The target is a tail fiber assembly protein from Enterobacteriaceae, possibly a single domain of it: MNYWFSPKNNAFYPVALKESYEAAGSLPDDIIDVSDDIFIEFSGTPPEGKTRSVGADSMPCWEDLPVESLSKEELKAQARRLRDYLLKPLIK

The starting nanobody, numbered sequentially along the chain: QVQLQESGGGLVQAGGSLRLSCAASGSISSIYRSDWDRQAPGKQRELVATISSNGSTHYADSVKGRFTISRDNAKNTVYLQMNSLKPEDTAVYYCNAFVPNSGGALDAYWGQGTQVTVSS

Structure prediction before any mutation:
């Protein structure tokens, strides 16, 4: 296992940094081993309308957000980048 | 604070190639892991490729053999070389970086994405 998850901190900790945590005394006491697949899914960008939370099994899970807030921000970002991409050749 | 900027997206015909770049800037000690994700309209975001600080890589099955992730540690830049592009590769591509914070937990940072459009 390459990662730990702390349910109370809702945060992931790489096992490869264990010696640094031991030296600093900074590793939470509630860490659990999680697979690479769990880390990749739940540490990255949430699916549209979701946020990471801690489930009843103390594992990360996706919970619903108001779809409006997250979709609007992503749509605005996409529109800005597409506009900038298309305008680049026109401005030459 | 870490800032990510993707570039290199665009319109390309099927069978073509693109190279995406993700430049990281700001106050960072090191990036532990970098990913490329993508999201097509109406679809869920999916992991495309990942590279760790030691150079280990992982790829989604749909892109194995066609895409290559790489990293220039001196420039804090991650690349995605995309070859043999297909229309189903059309998506917004997002760069993610995972950086240990002062408590040692990984903080995730995201770029705003770059559009890749593959025409048939």
């Amino acid at each position: 296992m390459n990662y730990w998850f702390s349910p109370k901190n809702n945060a992931f900790y790489p096992v490869a940094l264990k010696e640094s945590y031991e030296a600093a005394g900074s590793l939470p006491d509630d860490i659990i081993d999680v697979s690479d697949d769990i880390f990749i899914e739940f540490s990255g960008t949430p699916p549209e309308g979701k946020t990471r939370s801690v489930g009843a099994d103390s594992m990360p899970c996706w919970e619903d957000l108001p779809v409006e807030s997250l979709s609007k921000e992503e749509l605005k970002a996409q529109a800005r980048r597409l506009r900038d991409y298309l305008l680049k050749p026109l401005i030459k | 604070q870490v800032q990510l900027q993707e570039s290199g997206g665009g319109l390309v015909q099927a069978g073509g190639s693109l190279r995406l770049s993700c430049a990281a800037s700001g106050s960072i000690s090191s990036i532990y892991r970098s990913d490329w994700d993508r999201q097509a309209p109406g679809k869920q975001r999916e992991l495309v490729a990942t590279i760790s600080s030691n150079g280990s890589t992982h790829y989604a099955d749909s892109v194995k053999g066609r895409f290559t992730i790489s990293r220039d540690n001196a420039k804090n830049t991650v690349y995605l070389q995309m070859n043999s592009l297909k229309p189903e590769d059309t998506a917004v591509y997002y760069c993610n970086a995972f950086v240990p914070n002062s408590g040692g937990a990984l903080d995730a940072y995201w770029g705003q994405g770059t559009q890749v459009t593959v025409s048939s």

All structures and binding changes here come from computer prediction, not from laboratory measurement.

What does p.Tyr32His + p.Ser52Leu do to the nanobody, whose CDR1 Tyr32 rests on target Tyr3 and Pro14 while CDR2 Ser52 has no steady partner? The pair is predicted to stabilize the complex, and this mutant becomes the parent for further substitutions. In a shifted pose, His32 keeps both contacts, hydrogen-bonds to Tyr3 and reaches target Phe39, while Leu52 lies against target Tyr3 and Ile40. Binder Arg33 gains hydrogen bonds to target Ser43 and the Ile40 backbone. Added nonpolar contact may help, but neither substitution can be credited alone.

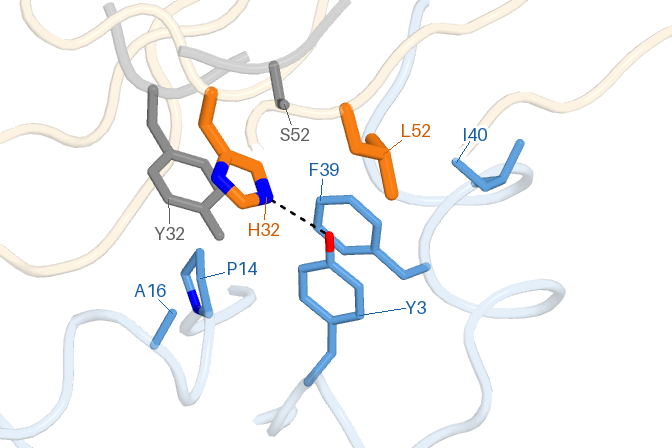
The p.Tyr32His + p.Ser52Leu sites near target Tyr3, Pro14, Phe39 and Ile40, with old side chains gray, new ones orange and target residues blue. These views use one predicted model apiece and draw its polar contacts as dashes; the discussion ignores those that don't recur across predictions.

In CDR3, Asn101 has no steady partner and Leu106 touches target Phe39, so how does p.Asn101Gly + p.Leu106Asn fare? Predicted affinity falls sharply, and the mutant cannot be placed reliably on the target. A polar amide is probably a poor replacement for leucine beside an aromatic ring, though the glycine's share is unknown.

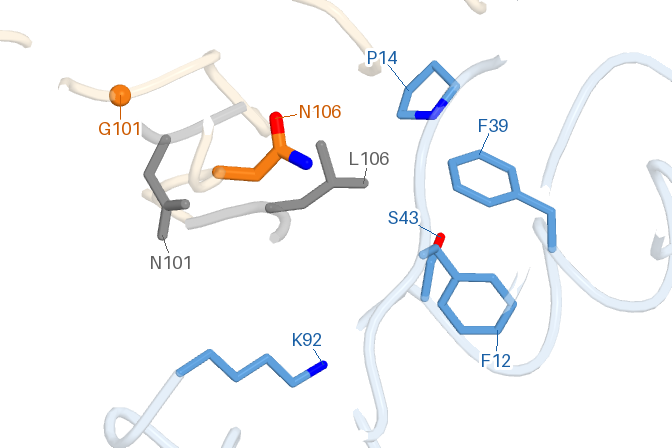
The p.Asn101Gly + p.Leu106Asn mutant laid onto the parent's pose, near target Phe12, Pro14 and Phe39.

What follows from p.Pro100Val, where the CDR3 proline contacts target Leu17? Predicted affinity is essentially unchanged, and the parent stays. Val100 touches target Pro14 as well as Leu17, but binder His32 loses target Phe39. Either small nonpolar side chain seems to serve here.

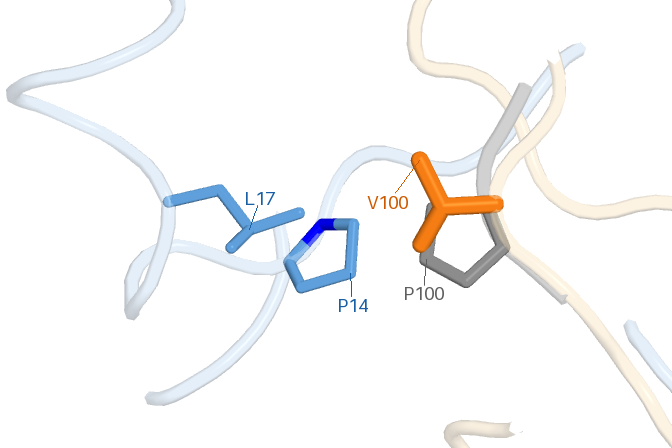
The p.Pro100Val site with target Pro14 and Leu17.

How does p.Gly103Asn + p.Leu106Lys turn out, given that CDR3 Gly103 hydrogen-bonds through its backbone to target Tyr13 and Leu106 meets target Phe39? It is predicted to destabilize the complex severely, leaving no dependable binding arrangement. Burying a charge against Phe39 would be costly, and replacing glycine may also strain the loop.

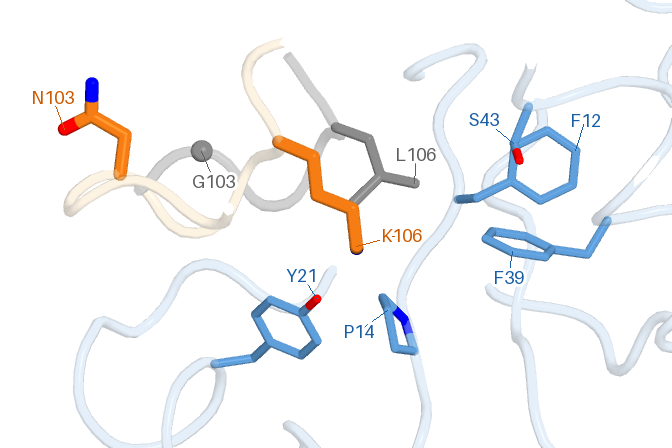
The p.Gly103Asn + p.Leu106Lys mutant laid onto the parent's pose, near target Phe12, Pro14, Tyr21 and Phe39.

What happens with p.Arg33Ser + p.Leu52Tyr, when Arg33 hydrogen-bonds to Ser43 and the Ile40 backbone in a target helix, and Leu52 touches target Tyr3 and Ile40? Predicted affinity falls steeply, and the binder's position becomes uncertain. Serine is probably too short to reproduce the arginine's bonds, and tyrosine may crowd the leucine's space.

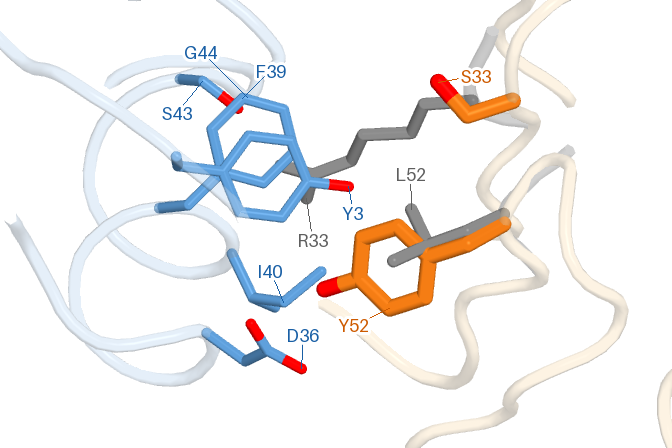
The p.Arg33Ser + p.Leu52Tyr mutant laid onto the parent's pose, near target Tyr3, Ile40 and Ser43.

What about p.Leu52Ile + p.Leu106Asn, which replaces the leucine against target Tyr3 and Ile40 and the one against target Phe39? The pair is predicted to destabilize the complex greatly, with no trustworthy pose. Every mutant so far with a polar residue at 106 has fared this way, which suggests a need for hydrophobic contact there, although isoleucine may contribute.

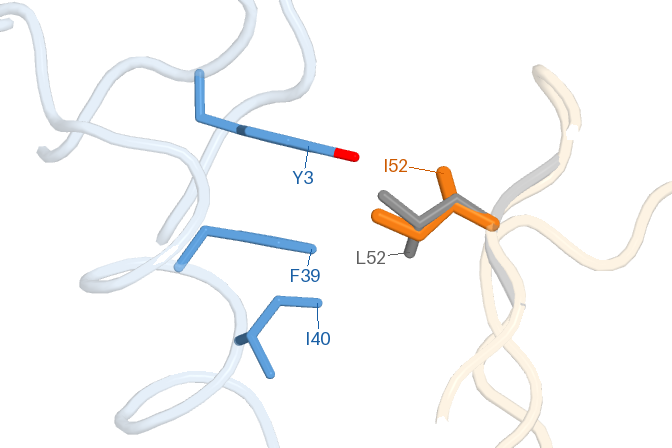
Position 52 of p.Leu52Ile + p.Leu106Asn, laid onto the parent's pose near target Tyr3, Phe39 and Ile40.

With CDR1 Asp35 making no lasting contact and Leu52 lying against target Tyr3 and Ile40, what does p.Asp35Glu + p.Leu52Thr do? Predicted affinity falls a long way, and the model settles on no clear pose. The shorter, more polar threonine likely covers Ile40 less well, but an effect of the longer acid cannot be excluded.

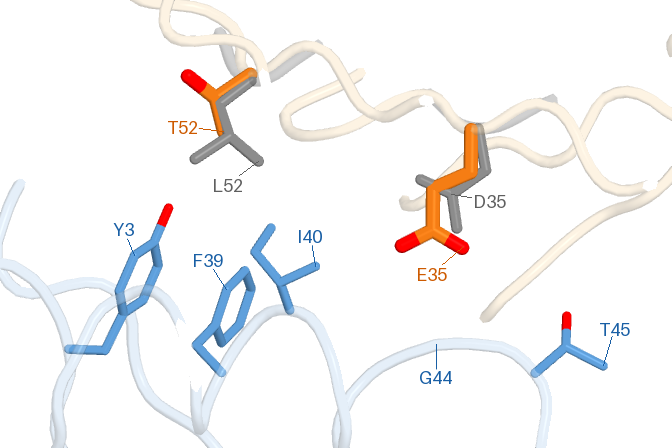
The p.Asp35Glu + p.Leu52Thr mutant laid onto the parent's pose, near target Tyr3, Ile40 and Thr45.

What is the effect of p.Phe98Tyr, which adds a hydroxyl to a CDR3 ring resting on target Gly44? Predicted affinity holds about level, and the parent is kept. The pose shifts, but Tyr98 still contacts Gly44. The hydroxyl forms no hydrogen bond to the target, which may explain why it adds nothing.

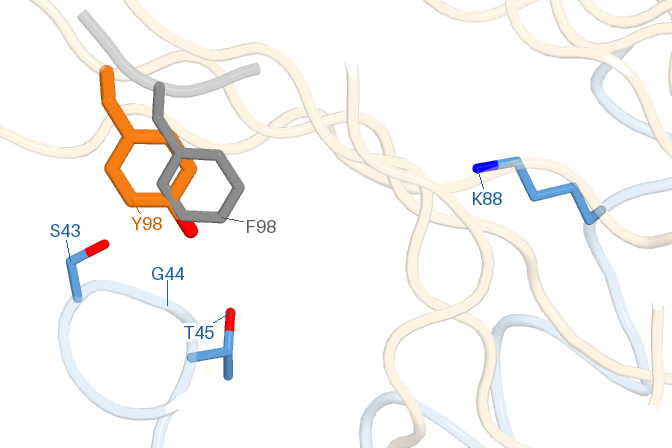
The p.Phe98Tyr site with target Ser43, Gly44 and Thr45.

How does the complex respond to p.Arg33Trp + p.His58Val, where Arg33 bonds to target Ile40 and Ser43, and CDR2 His58 also touches Ile40? The substitutions are predicted to destabilize it heavily, and no reliable pose emerges. Tryptophan lacks arginine's flexible reach and multiple hydrogen-bond donors, and valine may fall short of Ile40. Either could be responsible.

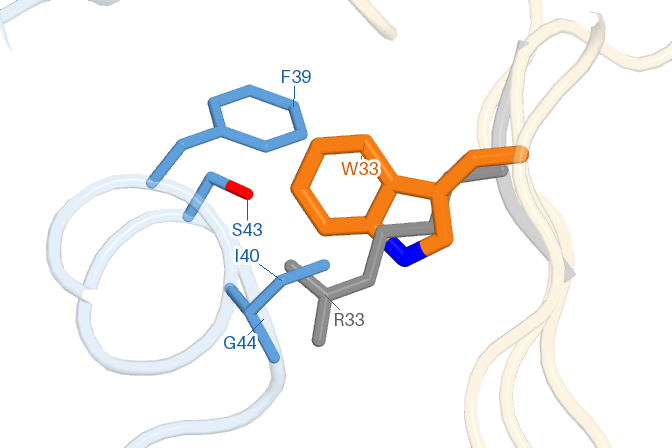
Position 33 of p.Arg33Trp + p.His58Val, laid onto the parent's pose near target Phe39, Ile40 and Ser43.

What comes of p.His32Phe, given that the histidine hydrogen-bonds to target Tyr3 and touches Tyr3, Pro14 and Phe39? Predicted affinity rises sharply, and this mutant becomes the parent. The pose shifts so that Phe32 lies against target Pro14 and Leu17, with its backbone bonding to Tyr3. Binder Leu52 trades target Tyr3 for Asp36, while binder Phe98 gains target Ser43 and binder Leu106 gains target Tyr3. A wholly nonpolar ring probably suits the hydrophobic Pro14 and Leu17 surface better than histidine does.

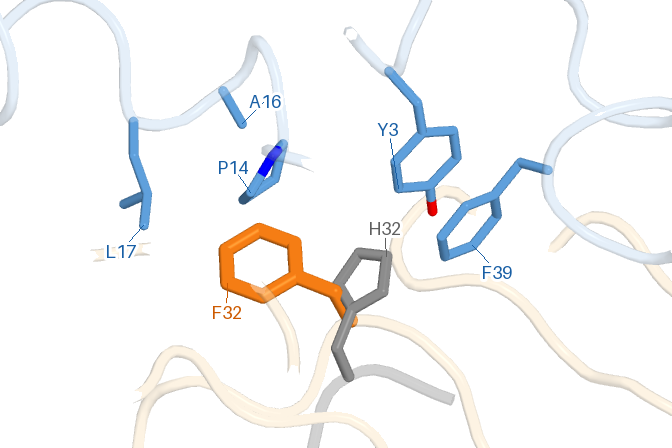
The p.His32Phe site with target Tyr3, Pro14, Leu17 and Phe39.

Leu52 now sits against target Asp36, Phe39 and Ile40, so what does p.Leu52Phe do? Predicted affinity falls. In a shifted pose, Phe52 only grazes target Tyr3. Binder Arg33 gains a hydrogen bond to Tyr3 but loses those to the target backbone at Phe39 and Ile40, and binder Phe32 loses its backbone bond. The ring seems too bulky for leucine's place beside the helix.

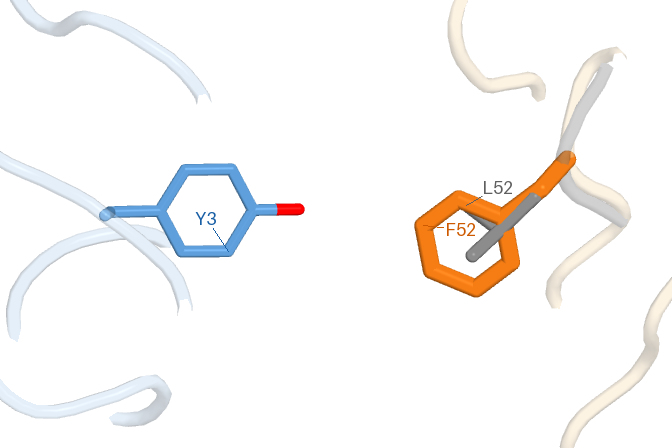
The p.Leu52Phe site near target Tyr3, with the parent laid onto the mutant's pose.

And p.Thr50Gly + p.Leu52Phe, in which both original CDR2 residues touch target Ile40? This pair is predicted to destabilize the complex strongly. Gly50 has no steady contact, Phe52 again just brushes target Tyr3, and the same backbone bonds vanish as the pose moves. The drop exceeds that from Phe52 alone, plausibly because glycine removes further support from Ile40.

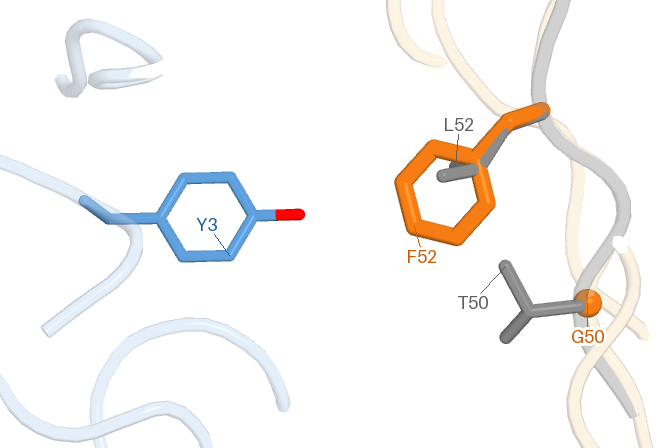
The p.Thr50Gly + p.Leu52Phe sites near target Tyr3, with the parent laid onto the mutant's pose.

Where does p.Leu52Thr + p.Gly104Ile lead, with Leu52 on the target helix and the backbone of CDR3 Gly104 hydrogen-bonded to target Tyr21? Predicted affinity falls drastically, and the pose cannot be trusted. Threonine offers less nonpolar surface, while isoleucine may forbid a backbone shape open to glycine. Their effects cannot be separated.

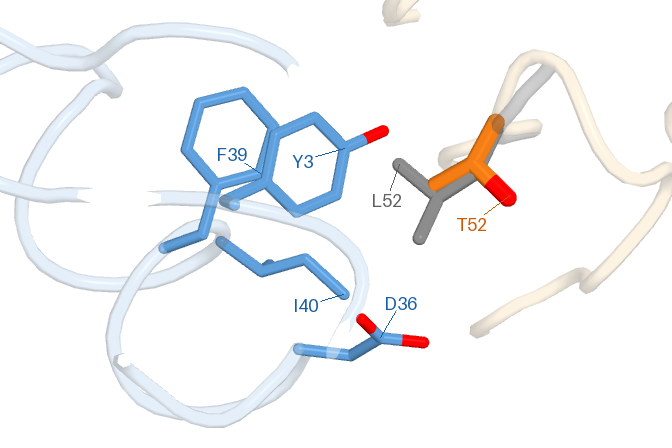
Position 52 of p.Leu52Thr + p.Gly104Ile, laid onto the parent's pose near target Asp36, Phe39 and Ile40.

What does p.Gly104Tyr do on its own, at the glycine whose backbone bonds to target Tyr21? It is predicted to destabilize the complex greatly. Tyr104 reaches target Ser26, but the Tyr21 bond is gone, the pose shifts, and binder Phe32 and Leu106 lose their links to target Tyr3. The loop probably needs glycine's small size or flexibility to lie close to Tyr21.

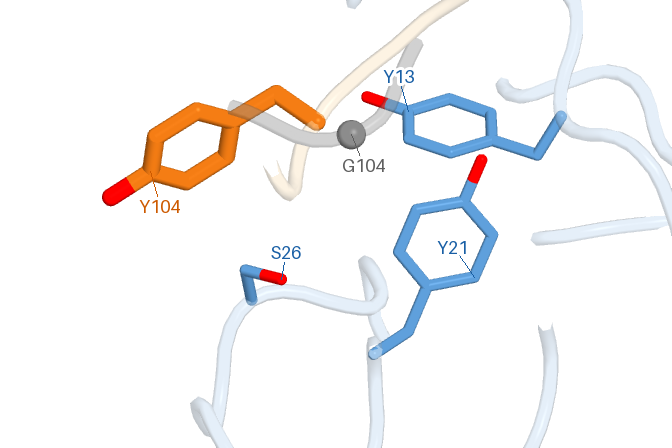
The p.Gly104Tyr site with target Tyr13, Tyr21 and Ser26.

How does p.Arg33Ser + p.Ser53Trp fare, when Arg33 bonds to target Ser43 and the backbone of Phe39 and Ile40, and CDR2 Ser53 lightly touches target Tyr3? Predicted affinity falls steeply, with no credible pose. Losing the arginine's hydrogen bonds is a likely cause, though tryptophan could also clash.

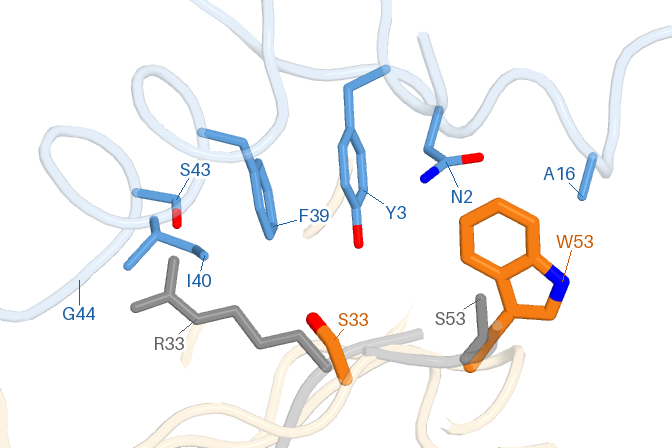
The p.Arg33Ser + p.Ser53Trp sites with target Tyr3, Phe39, Ile40 and Ser43.

What results from p.Phe98Leu + p.Asn101Gly, where Phe98 touches target Ser43 and Asn101 has no steady partner? The pair is predicted to stabilize the complex, and the mutant becomes the parent. As the pose adjusts, Leu98 contacts target Phe39 as well as Ser43, and binder Leu106 gains target Phe12, although a few helix contacts lapse. Gly101 has no steady contact. Leucine may fit the helix more closely, or glycine may relax the loop. Gly101's presence here also points to Asn106 as the trouble in their earlier pairing.

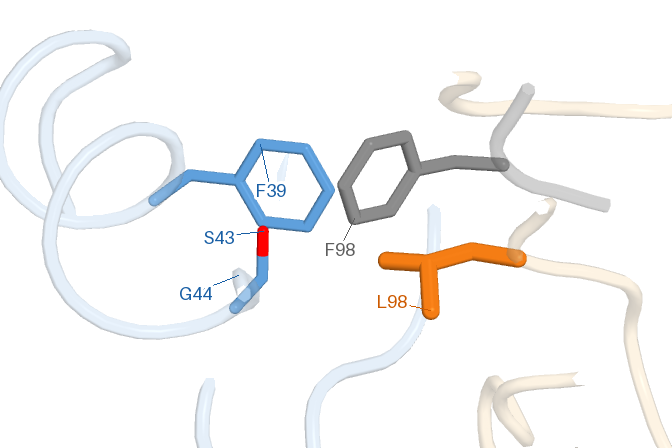
Position 98 of p.Phe98Leu + p.Asn101Gly, with target Phe39, Ser43 and Gly44.

With Phe32 against target Pro14 and Leu17, and Leu52 against target Ile40, what does p.Phe32Leu + p.Leu52Ile do? Predicted affinity falls sharply. Leu32 keeps only Pro14, while Ile52 touches target Tyr3, Asp36, Phe39 and Ile40, and CDR2 gains hydrogen bonds. In the shifted pose, however, binder Leu106 loses its backbone bond with target Phe12, and binder Ala105 leaves target Tyr13. The CDR2 gains apparently cannot make up for the losses in CDR1 and CDR3.

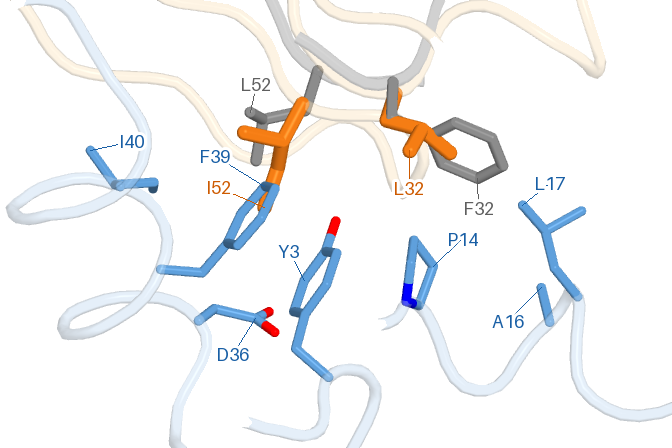
The p.Phe32Leu + p.Leu52Ile sites with target Tyr3, Pro14, Leu17 and Ile40.

What about p.Arg33Gln + p.Leu98Thr, where both original residues touch target Phe39 and the arginine bonds to target Ile40 and Ser43? They are predicted to destabilize the complex severely, leaving the binder's placement unresolved. Glutamine can hydrogen-bond but is shorter and uncharged, and threonine offers less nonpolar surface, so both may loosen the hold on the helix.

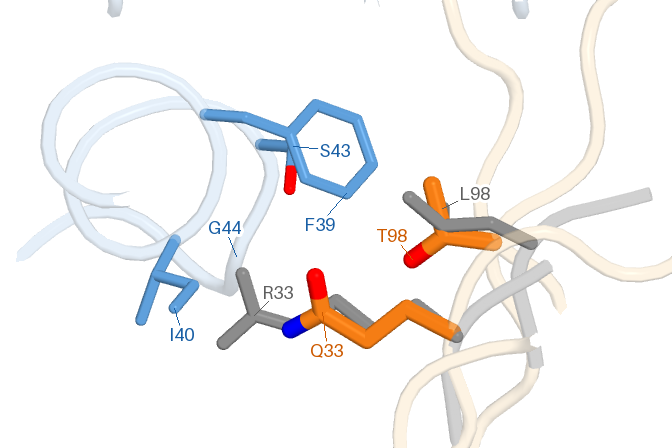
The p.Arg33Gln + p.Leu98Thr mutant laid onto the parent's pose, near target Phe39, Ile40 and Ser43.

How does p.Leu98Ile + p.Gly104Ala turn out, with Leu98 against target Phe39 and Ser43 and Gly104 bonded to target Tyr21? Predicted affinity falls far, and no convincing pose is found. Even a methyl group may disturb the loop at 104, consistent with the other replacements there, but isoleucine's different branching could also matter.

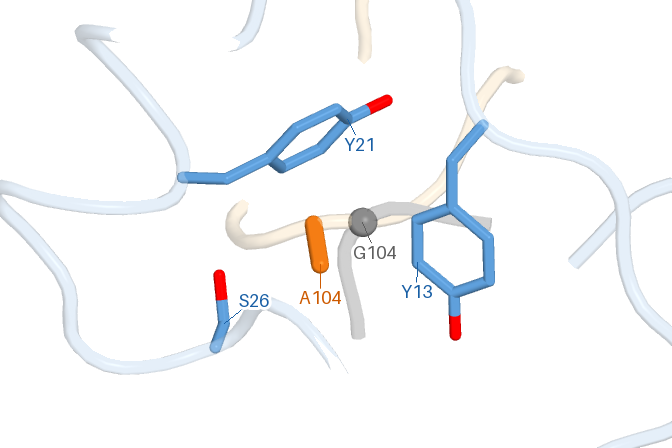
Position 104 of p.Leu98Ile + p.Gly104Ala, with target Tyr13, Tyr21 and Ser26.

The best design overall carries p.Tyr32Phe + p.Ser52Leu + p.Phe98Leu + p.Asn101Gly, with a confidently modelled interface and a predicted affinity far above the start: QVQLQESGGGLVQAGGSLRLSCAASGSISSIFRSDWDRQAPGKQRELVATILSNGSTHYADSVKGRFTISRDNAKNTVYLQMNSLKPEDTAVYYCNALVPGSGGALDAYWGQGTQVTVSS

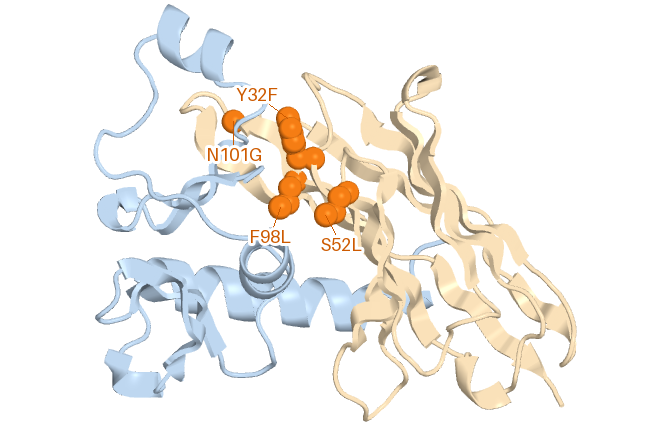
The whole final complex, with the target pale blue, the binder pale orange and side chains that differ from the start as orange spheres.

For this target, the predictions favor nonpolar side chains of the appropriate shape, held in place by hydrogen bonds. Target Pro14 and Leu17 are best met by phenylalanine at binder position 32, with proline or valine at 100. Along the target helix, the preferred residues are leucine at 52 and histidine at 58 against Ile40, leucine at 98 against Phe39 and Ser43, and arginine at 33 bonding to Ser43 and the Ile40 backbone. In CDR3, Gly104 bonds to target Tyr21, Ala105 rests on target Tyr13, and Leu106 covers target Tyr3, Phe12, Pro14 and Phe39 while pairing with the Phe12 backbone. Framework Asp37 and Gln44 add hydrogen bonds to target Thr45 and Glu48.

The predictions argue most directly against a bulky ring at 52 or 104. They also disfavor replacing Arg33, putting a polar residue at 106, shortening Leu52 to threonine or giving 104 even a small side chain, though these lessons rest on paired substitutions.